# Editing a minibinder against LSm6

The target was the U6 snRNA-associated Sm-like protein LSm6 from leotiomyceta.

Target sequence: MENGASSEGRDPSAFLGEIIGAPVTVKLNSGVVYRGELQSVDGYMNIALERSEEFVDGKLRRSYGDAFIRGNNVLYISAQ

Starting binder: SNLEFLAQEVKEAKGYNMVLNLYRDKKTGEFIVLTFARRGSKGFIGKNILDKPIETEAEVKAAFDENEKKALAHIAELEAQQ

Predicted structure:
Amino acid sequence: MENGASSEGRDPSAFLGEIIGAPVTVKLNSGVVYRGELQSVDGYMNIALERSEEFVDGKLRRSYGDAFIRGNNVLYISAQ
Amino acid sequence: SNLEFLAQEVKEAKGYNMVLNLYRDKKTGEFIVLTFARRGSKGFIGKNILDKPIETEAEVKAAFDENEKKALAHIAELEAQQ
Repeated sequence: MENGASSEGRDPSAFLGEIIGAPVTVKLNSGVVYRGELQSVDGYMNIALERSEEFVDGKLRRSYGDAFIRGNNVLYISAQ
Repeated sequence: SNLEFLAQEVKEAKGYNMVLNLYRDKKTGEFIVLTFARRGSKGFIGKNILDKPIETEAEVKAAFDENEKKALAHIAELEAQQ
């Protein structure tokens, strides 16, 4: 019955759930960037990625496949 | 949960609906701003651990203003990849 489309963006856990399975870019506090498919994320921003790639200074440095990123290192998770 | 919710600000900018939440980590005493920004299927989540305690409403506002500025810069970076 609810139709508050603008208010539905206020629930952080709902947003996190909506981007599961999507391609994401994860920027770390160090400036290192990961790209991959978001497998899981929690409220502390601990992140599991599939088919992940690590970028340093805009250049691909390594492909990891599955990667786990500790939330205390995460600056942004972006879904495009 | 170790995070105590303290404050929230909701904004709209550049087509994004933004929610900024301030928490205190009950174990460490750290203050943390989480930023959630969304435009349709696009969006991002940011985390900023503050280097100073927050004690006043003015300090809350300043922390949110700073984090909104960072989020807008991040949006500009994302849009430049188009």

All structures and effects on binding were computed, not measured.

## Lys70Asp

The binder's helical Lys70, whose backbone hydrogen-bonded to target Tyr76, became aspartate. Predicted affinity fell sharply, and the starting binder remained the working design. No reliable bound structure emerged. A backbone bond does not require lysine, so aspartate's charge or poor helix-forming tendency may have been responsible.

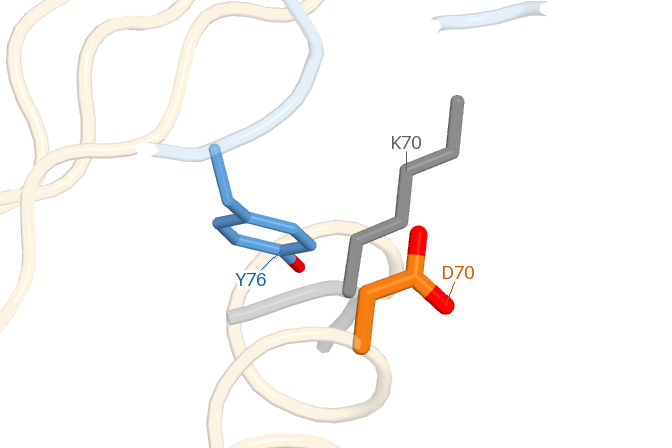
Lys70Asp beside target Tyr76, with the old side chain gray, the new one orange and target residues blue. The close-ups each come from a single predicted structure, whose polar contacts are dashed; the discussion ignores those that don't recur across predictions.

## Val19Leu

Leucine replaced Val19, which lay against target Gly9 and Arg10 from the binder's second strand. Following this edit, the binder was expected to bind about as tightly, and valine stayed. Leu19 only grazed target Gly9, suggesting that close packing here mattered little.

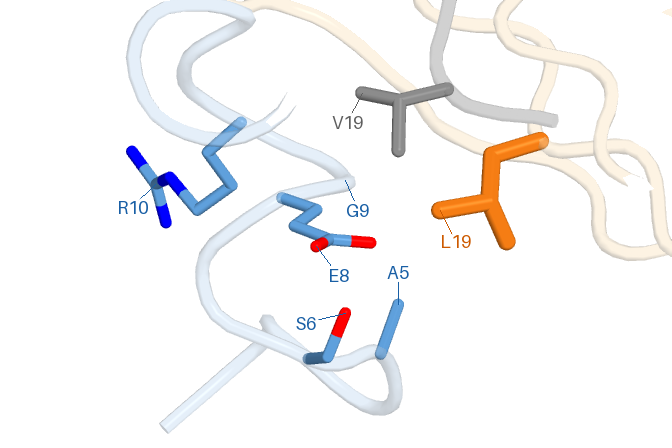
Val19Leu near target Glu8, Gly9 and Arg10.

## Ile45Arg and His74Trp

Ile45, in the binder's fourth strand, paired backbones with target Ile77 and nestled against target Phe15, Leu16 and Met45. Binder His74, on the helix, touched target Tyr76 and hydrogen-bonded to target Ser78. In silico, Ile45Arg with His74Trp lowered affinity, and neither was kept. The complex could not be modelled confidently. Burying a charge in a hydrophobic patch was a plausible cause, though the edits were not separated.

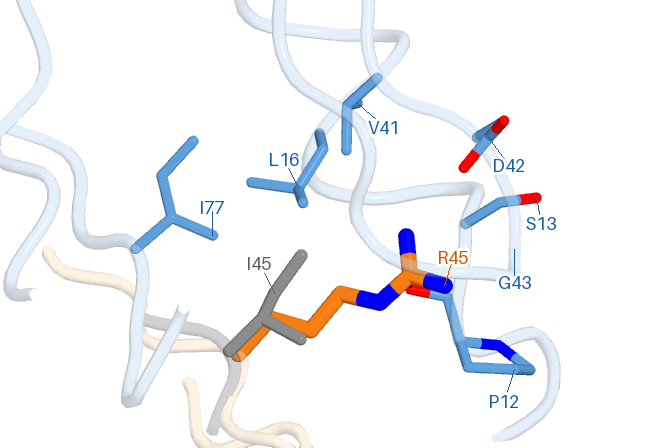
Ile45Arg among target Pro12, Leu16 and Ile77.

## Lys42Leu and Gly46Ile

On the binder's fourth strand, Lys42 brushed target Ala79 and Gln80, while Gly46 skimmed target Met45, Leu75 and Tyr76. Compared with the working design, Lys42Leu with Gly46Ile was computed to be strongly unfavorable and was dropped. No dependable binding mode was found. A branched side chain at position 46 may have crowded the paired strands.

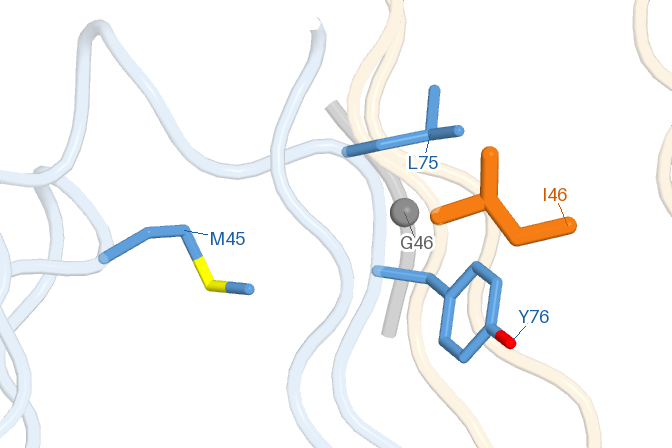
Gly46Ile beside target Met45, Leu75 and Tyr76.

## Gly46Leu and Lys47Ile

This variant put leucine at binder Gly46 and isoleucine at Lys47, which rested on target Met45 and paired backbones with target Leu75. Predicted affinity worsened greatly, and both edits were discarded. The binder's placement was again uncertain. Bulk at position 46 was the common suspect, although losing Lys47 could also have mattered.

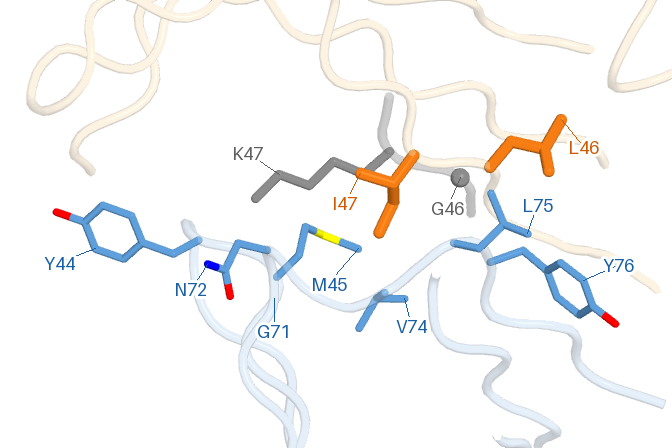
Gly46Leu and Lys47Ile near target Met45, Leu75 and Tyr76.

## Phe36Leu

Phe36, in the binder's third strand, leaned on target Pro12. Following its replacement by leucine, tighter binding was predicted, and this variant became the working design. Leu36 met target Phe15 instead. The smaller side chain probably fitted better against the hydrophobic face of that target helix.

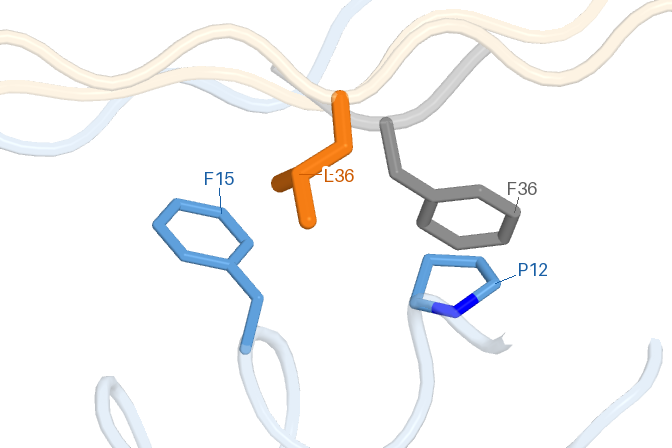
Phe36Leu beside target Pro12 and Phe15.

## Phe5Trp and Lys42Ile

Binder Phe5, on the first strand, lay against target Arg10, while Lys42 skirted target Ala79 and Gln80. In silico, Phe5Trp with Lys42Ile left affinity essentially unchanged and was not adopted. Both replacements kept those contacts. The backbone hydrogen bonds from binder Lys70 and Ala71 to target Tyr76 disappeared, but binder Leu78 gained packing on that ring, perhaps compensating.

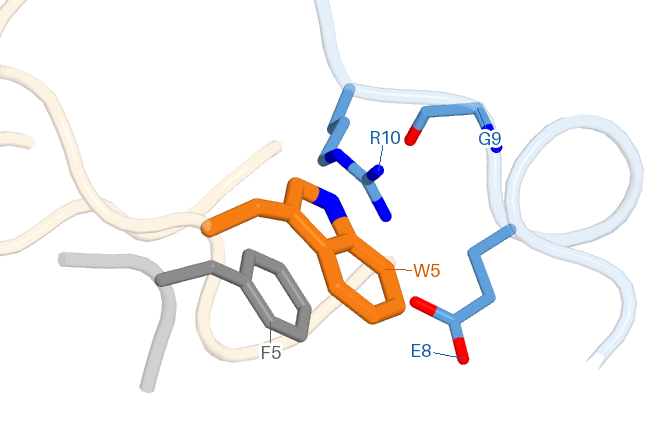
Phe5Trp near target Glu8, Gly9 and Arg10.

## His74Met

Methionine replaced binder His74, the partner of target Tyr76 and Ser78. The computed effect on binding was negative, so histidine stayed. Met74 still touched target Tyr76 but made no hydrogen bond to Ser78, and binder Phe44, Lys70 and Ala71 lost their contacts with that tyrosine. A flexible chain apparently supported this cluster less well than a ring.

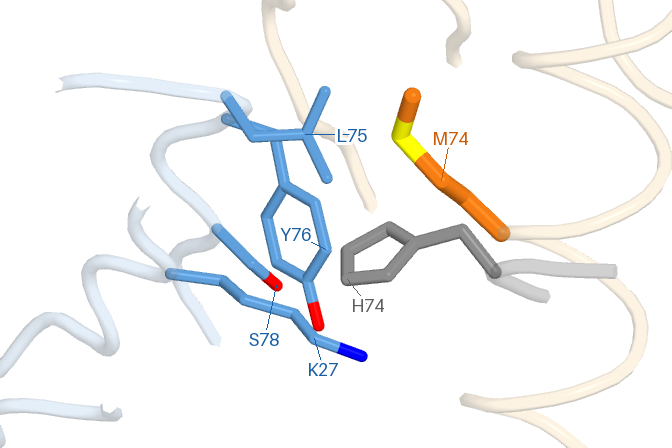
His74Met beside target Tyr76 and Ser78.

## Val19Ile and Leu36Phe

Binder Val19, now only grazing target Gly9, became isoleucine, and Leu36, seated on target Phe15, reverted to phenylalanine. Predicted affinity dropped steeply, and the working design stood. Ile19 had no lasting target contact, while Phe36 traded target Phe15 for Pro12. This supported leucine at position 36, though Ile19 may have added to the loss.

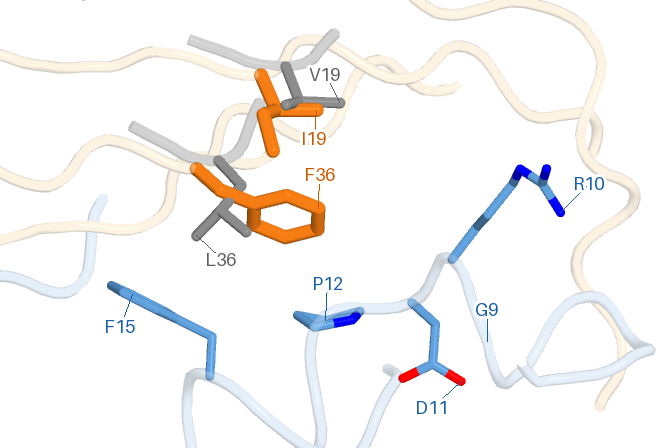
Val19Ile and Leu36Phe near target Gly9, Pro12 and Phe15.

## Lys42Arg and Gln82Arg

Arginine replaced both binder Lys42, at the fringe of target Ala79 and Gln80, and the binder's terminal Gln82, which had no consistent partner. Following these edits, similar binding was expected, and neither was retained. Both arginines made only glancing contacts around target Gln80, presumably too slight to help.

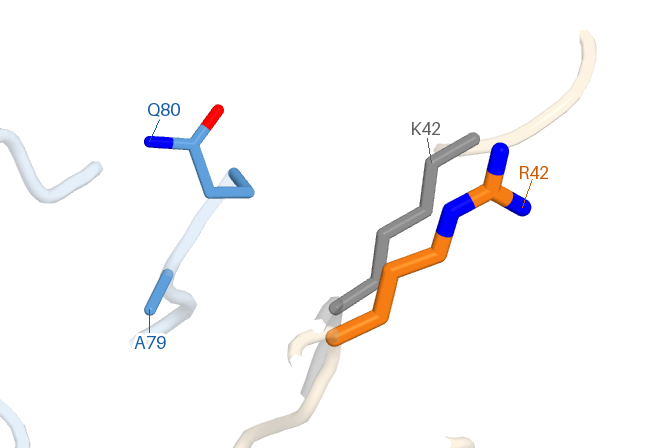
Lys42Arg beside target Ala79 and Gln80.

## Asn2Ile and Lys42Asn

The binder's loop residue Asn2 hydrogen-bonded to target Tyr44, and its Lys42 lightly met target Ala79 and Gln80. In silico, Asn2Ile with Lys42Asn made little difference to affinity and was set aside. Ile2 lay against target Tyr44, possibly exchanging a polar contact for a comparable nonpolar one. Asn42 merely brushed target Gln80.

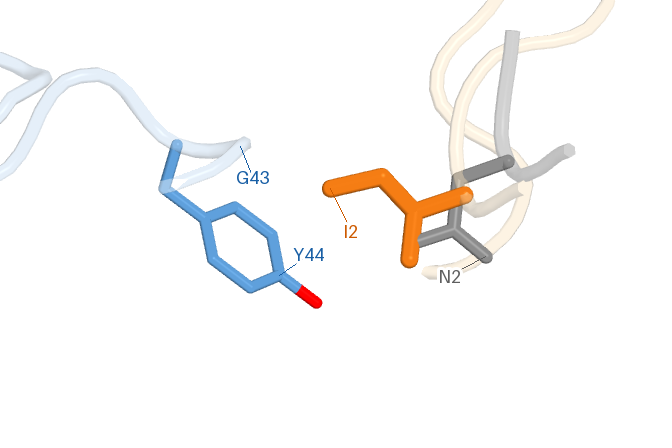
Asn2Ile near target Gly43 and Tyr44.

## Phe5Tyr and Arg38Val

Binder Phe5 contacted target Arg10, while Arg38, on the third strand, lay along target Phe15 and formed a salt bridge with target Glu18. Against the working design, Phe5Tyr with Arg38Val was computed to weaken binding and was rejected. Neither new residue held a steady target contact. Valine lacks arginine's reach and charge, which likely contributed.

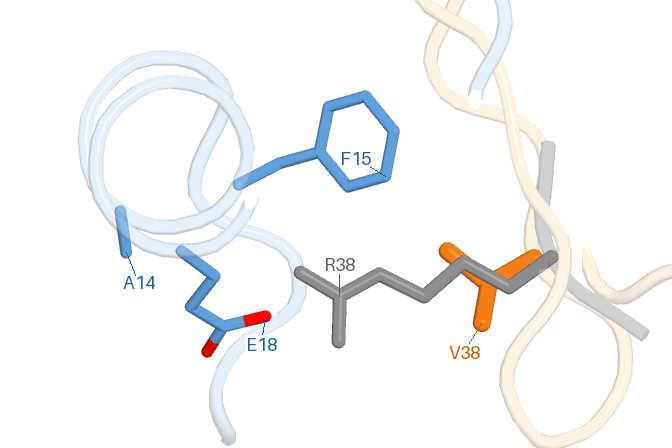
Arg38Val near target Ala14, Phe15 and Glu18.

## Arg38Lys and Lys70Val

Binder Arg38, spanning target Phe15 and Glu18, became lysine, and binder Lys70, backbone-bonded to target Tyr76, became valine. Predicted affinity declined, and both edits were dropped. Lys38 kept the salt bridge but lost the packing, while Val70 disengaged from the target. Charge alone may have been insufficient at position 38, or valine may have unsettled the helix.

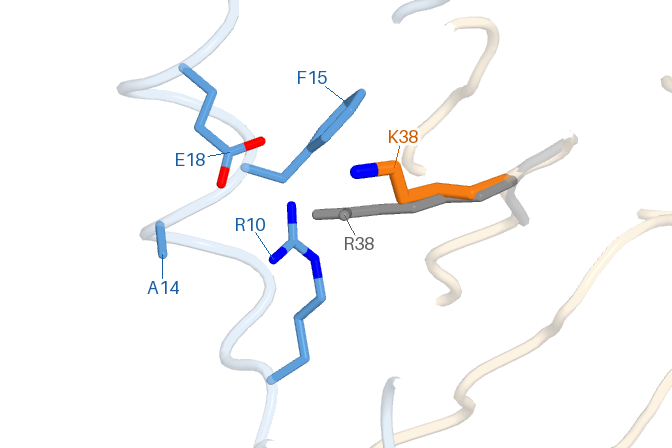
Arg38Lys near target Phe15 and Glu18.

## Asn21Gly and His74Arg

Asn21, on the binder's second strand, touched target Arg10 and hydrogen-bonded to its backbone; binder His74 engaged target Tyr76 and Ser78. Following Asn21Gly and His74Arg, much weaker binding was expected, and neither advanced. Gly21 lost hold of the target. Arg74 still met target Tyr76, but binder Phe44, Lys70 and Ala71 lost their contacts with it, as with methionine. Either site could have accounted for the decline.

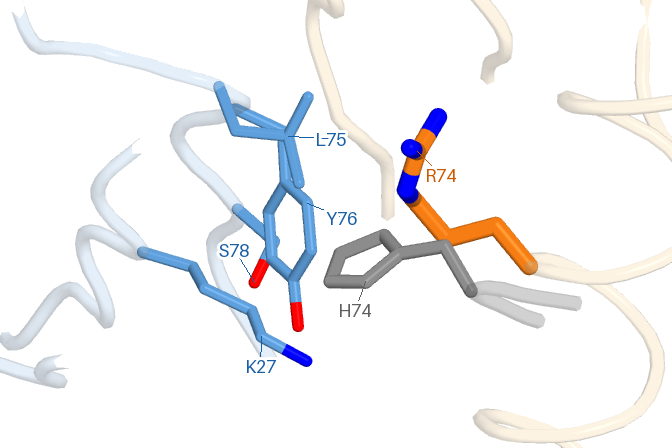
His74Arg near target Lys27, Tyr76 and Ser78.

## Val19Thr and His74Trp

Threonine replaced binder Val19, loosely touching target Gly9, and tryptophan replaced His74 opposite target Tyr76 and Ser78. In silico, affinity rose, and both edits entered the working design.

Thr19 only grazed target Arg10, whereas Trp74 covered target Leu75 and Tyr76. Binder Leu78 also gained packing on that tyrosine, and binder Leu36 on target Arg10. Broader packing seemingly outweighed the lost hydrogen bonds to target Ser78 and Tyr76, though tryptophan's share was not isolated. This also cast suspicion on Ile45Arg in the earlier pairing.

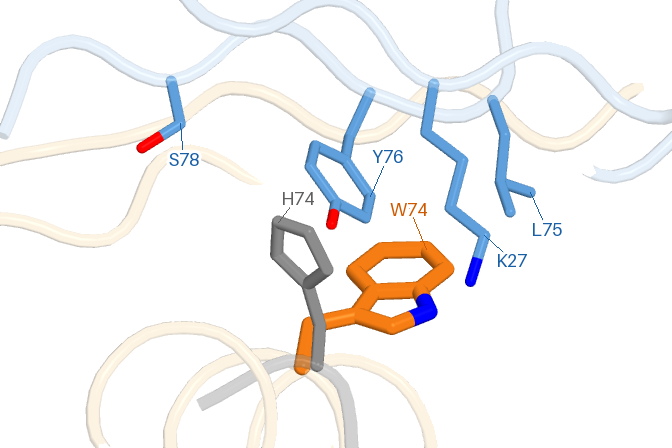
His74Trp beside target Leu75, Tyr76 and Ser78.

## Gly43Arg and Ala76Lys

Gly43, on the binder's fourth strand, paired backbones with target Ala79, while the binder's helical Ala76 had no regular target contact. Compared with the working design, Gly43Arg with Ala76Lys was computed to strengthen binding, and both were kept.

Arg43 preserved the pairing and lay across target Phe15, Leu16 and Ile19. It also formed a salt bridge with target Glu18 and hydrogen bonds to target Ser78 and the Phe15 backbone. Lys76 found no steady partner. Arginine's long stem and charged tip probably suited this hydrophobic patch with its acidic rim, although an indirect contribution from Lys76 remained possible.

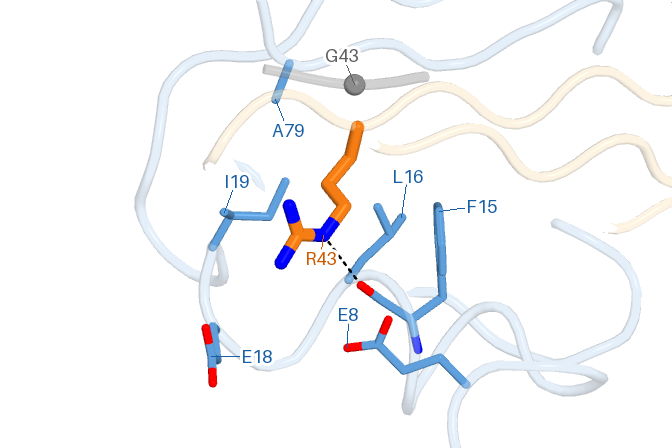
Gly43Arg among target Phe15, Leu16, Glu18 and Ile19.

## What LSm6 asked of a binder

The best design carried Val19Thr, Phe36Leu, Gly43Arg, His74Trp and Ala76Lys. It was predicted to bind far better than the start, with a confidently modelled interface.

Final binder: SNLEFLAQEVKEAKGYNMTLNLYRDKKTGEFIVLTLARRGSKRFIGKNILDKPIETEAEVKAAFDENEKKALAWIKELEAQQ

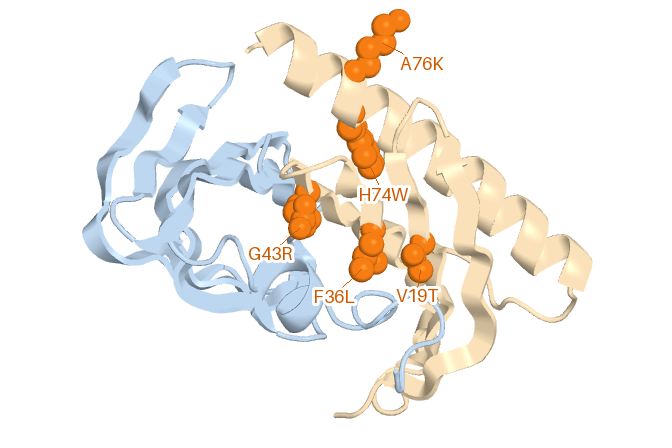
The final complex, with the target pale blue, the binder pale orange and the changed side chains as orange spheres.

The predictions favored a binder strand whose positions 43, 45 and 47 paired backbones with target Ala79, Ile77 and Leu75, with hydrophobic Ile45 and compact Gly46 at its center. Around target Phe15, they preferred leucine at binder position 36 and long, positive arginines at 38 and 43, which in the final model reached target Glu8 and Glu18, respectively. Target Tyr76 was best served by an aromatic ring at binder position 74, alongside Phe44 and Leu78.

Binder positions 2 and 42 appeared tolerant. The predictions argued against aspartate at 70 and flexible chains at 74 and, less certainly because those edits came in pairs, against charge at 45, bulk at 46 and shorter side chains at 38.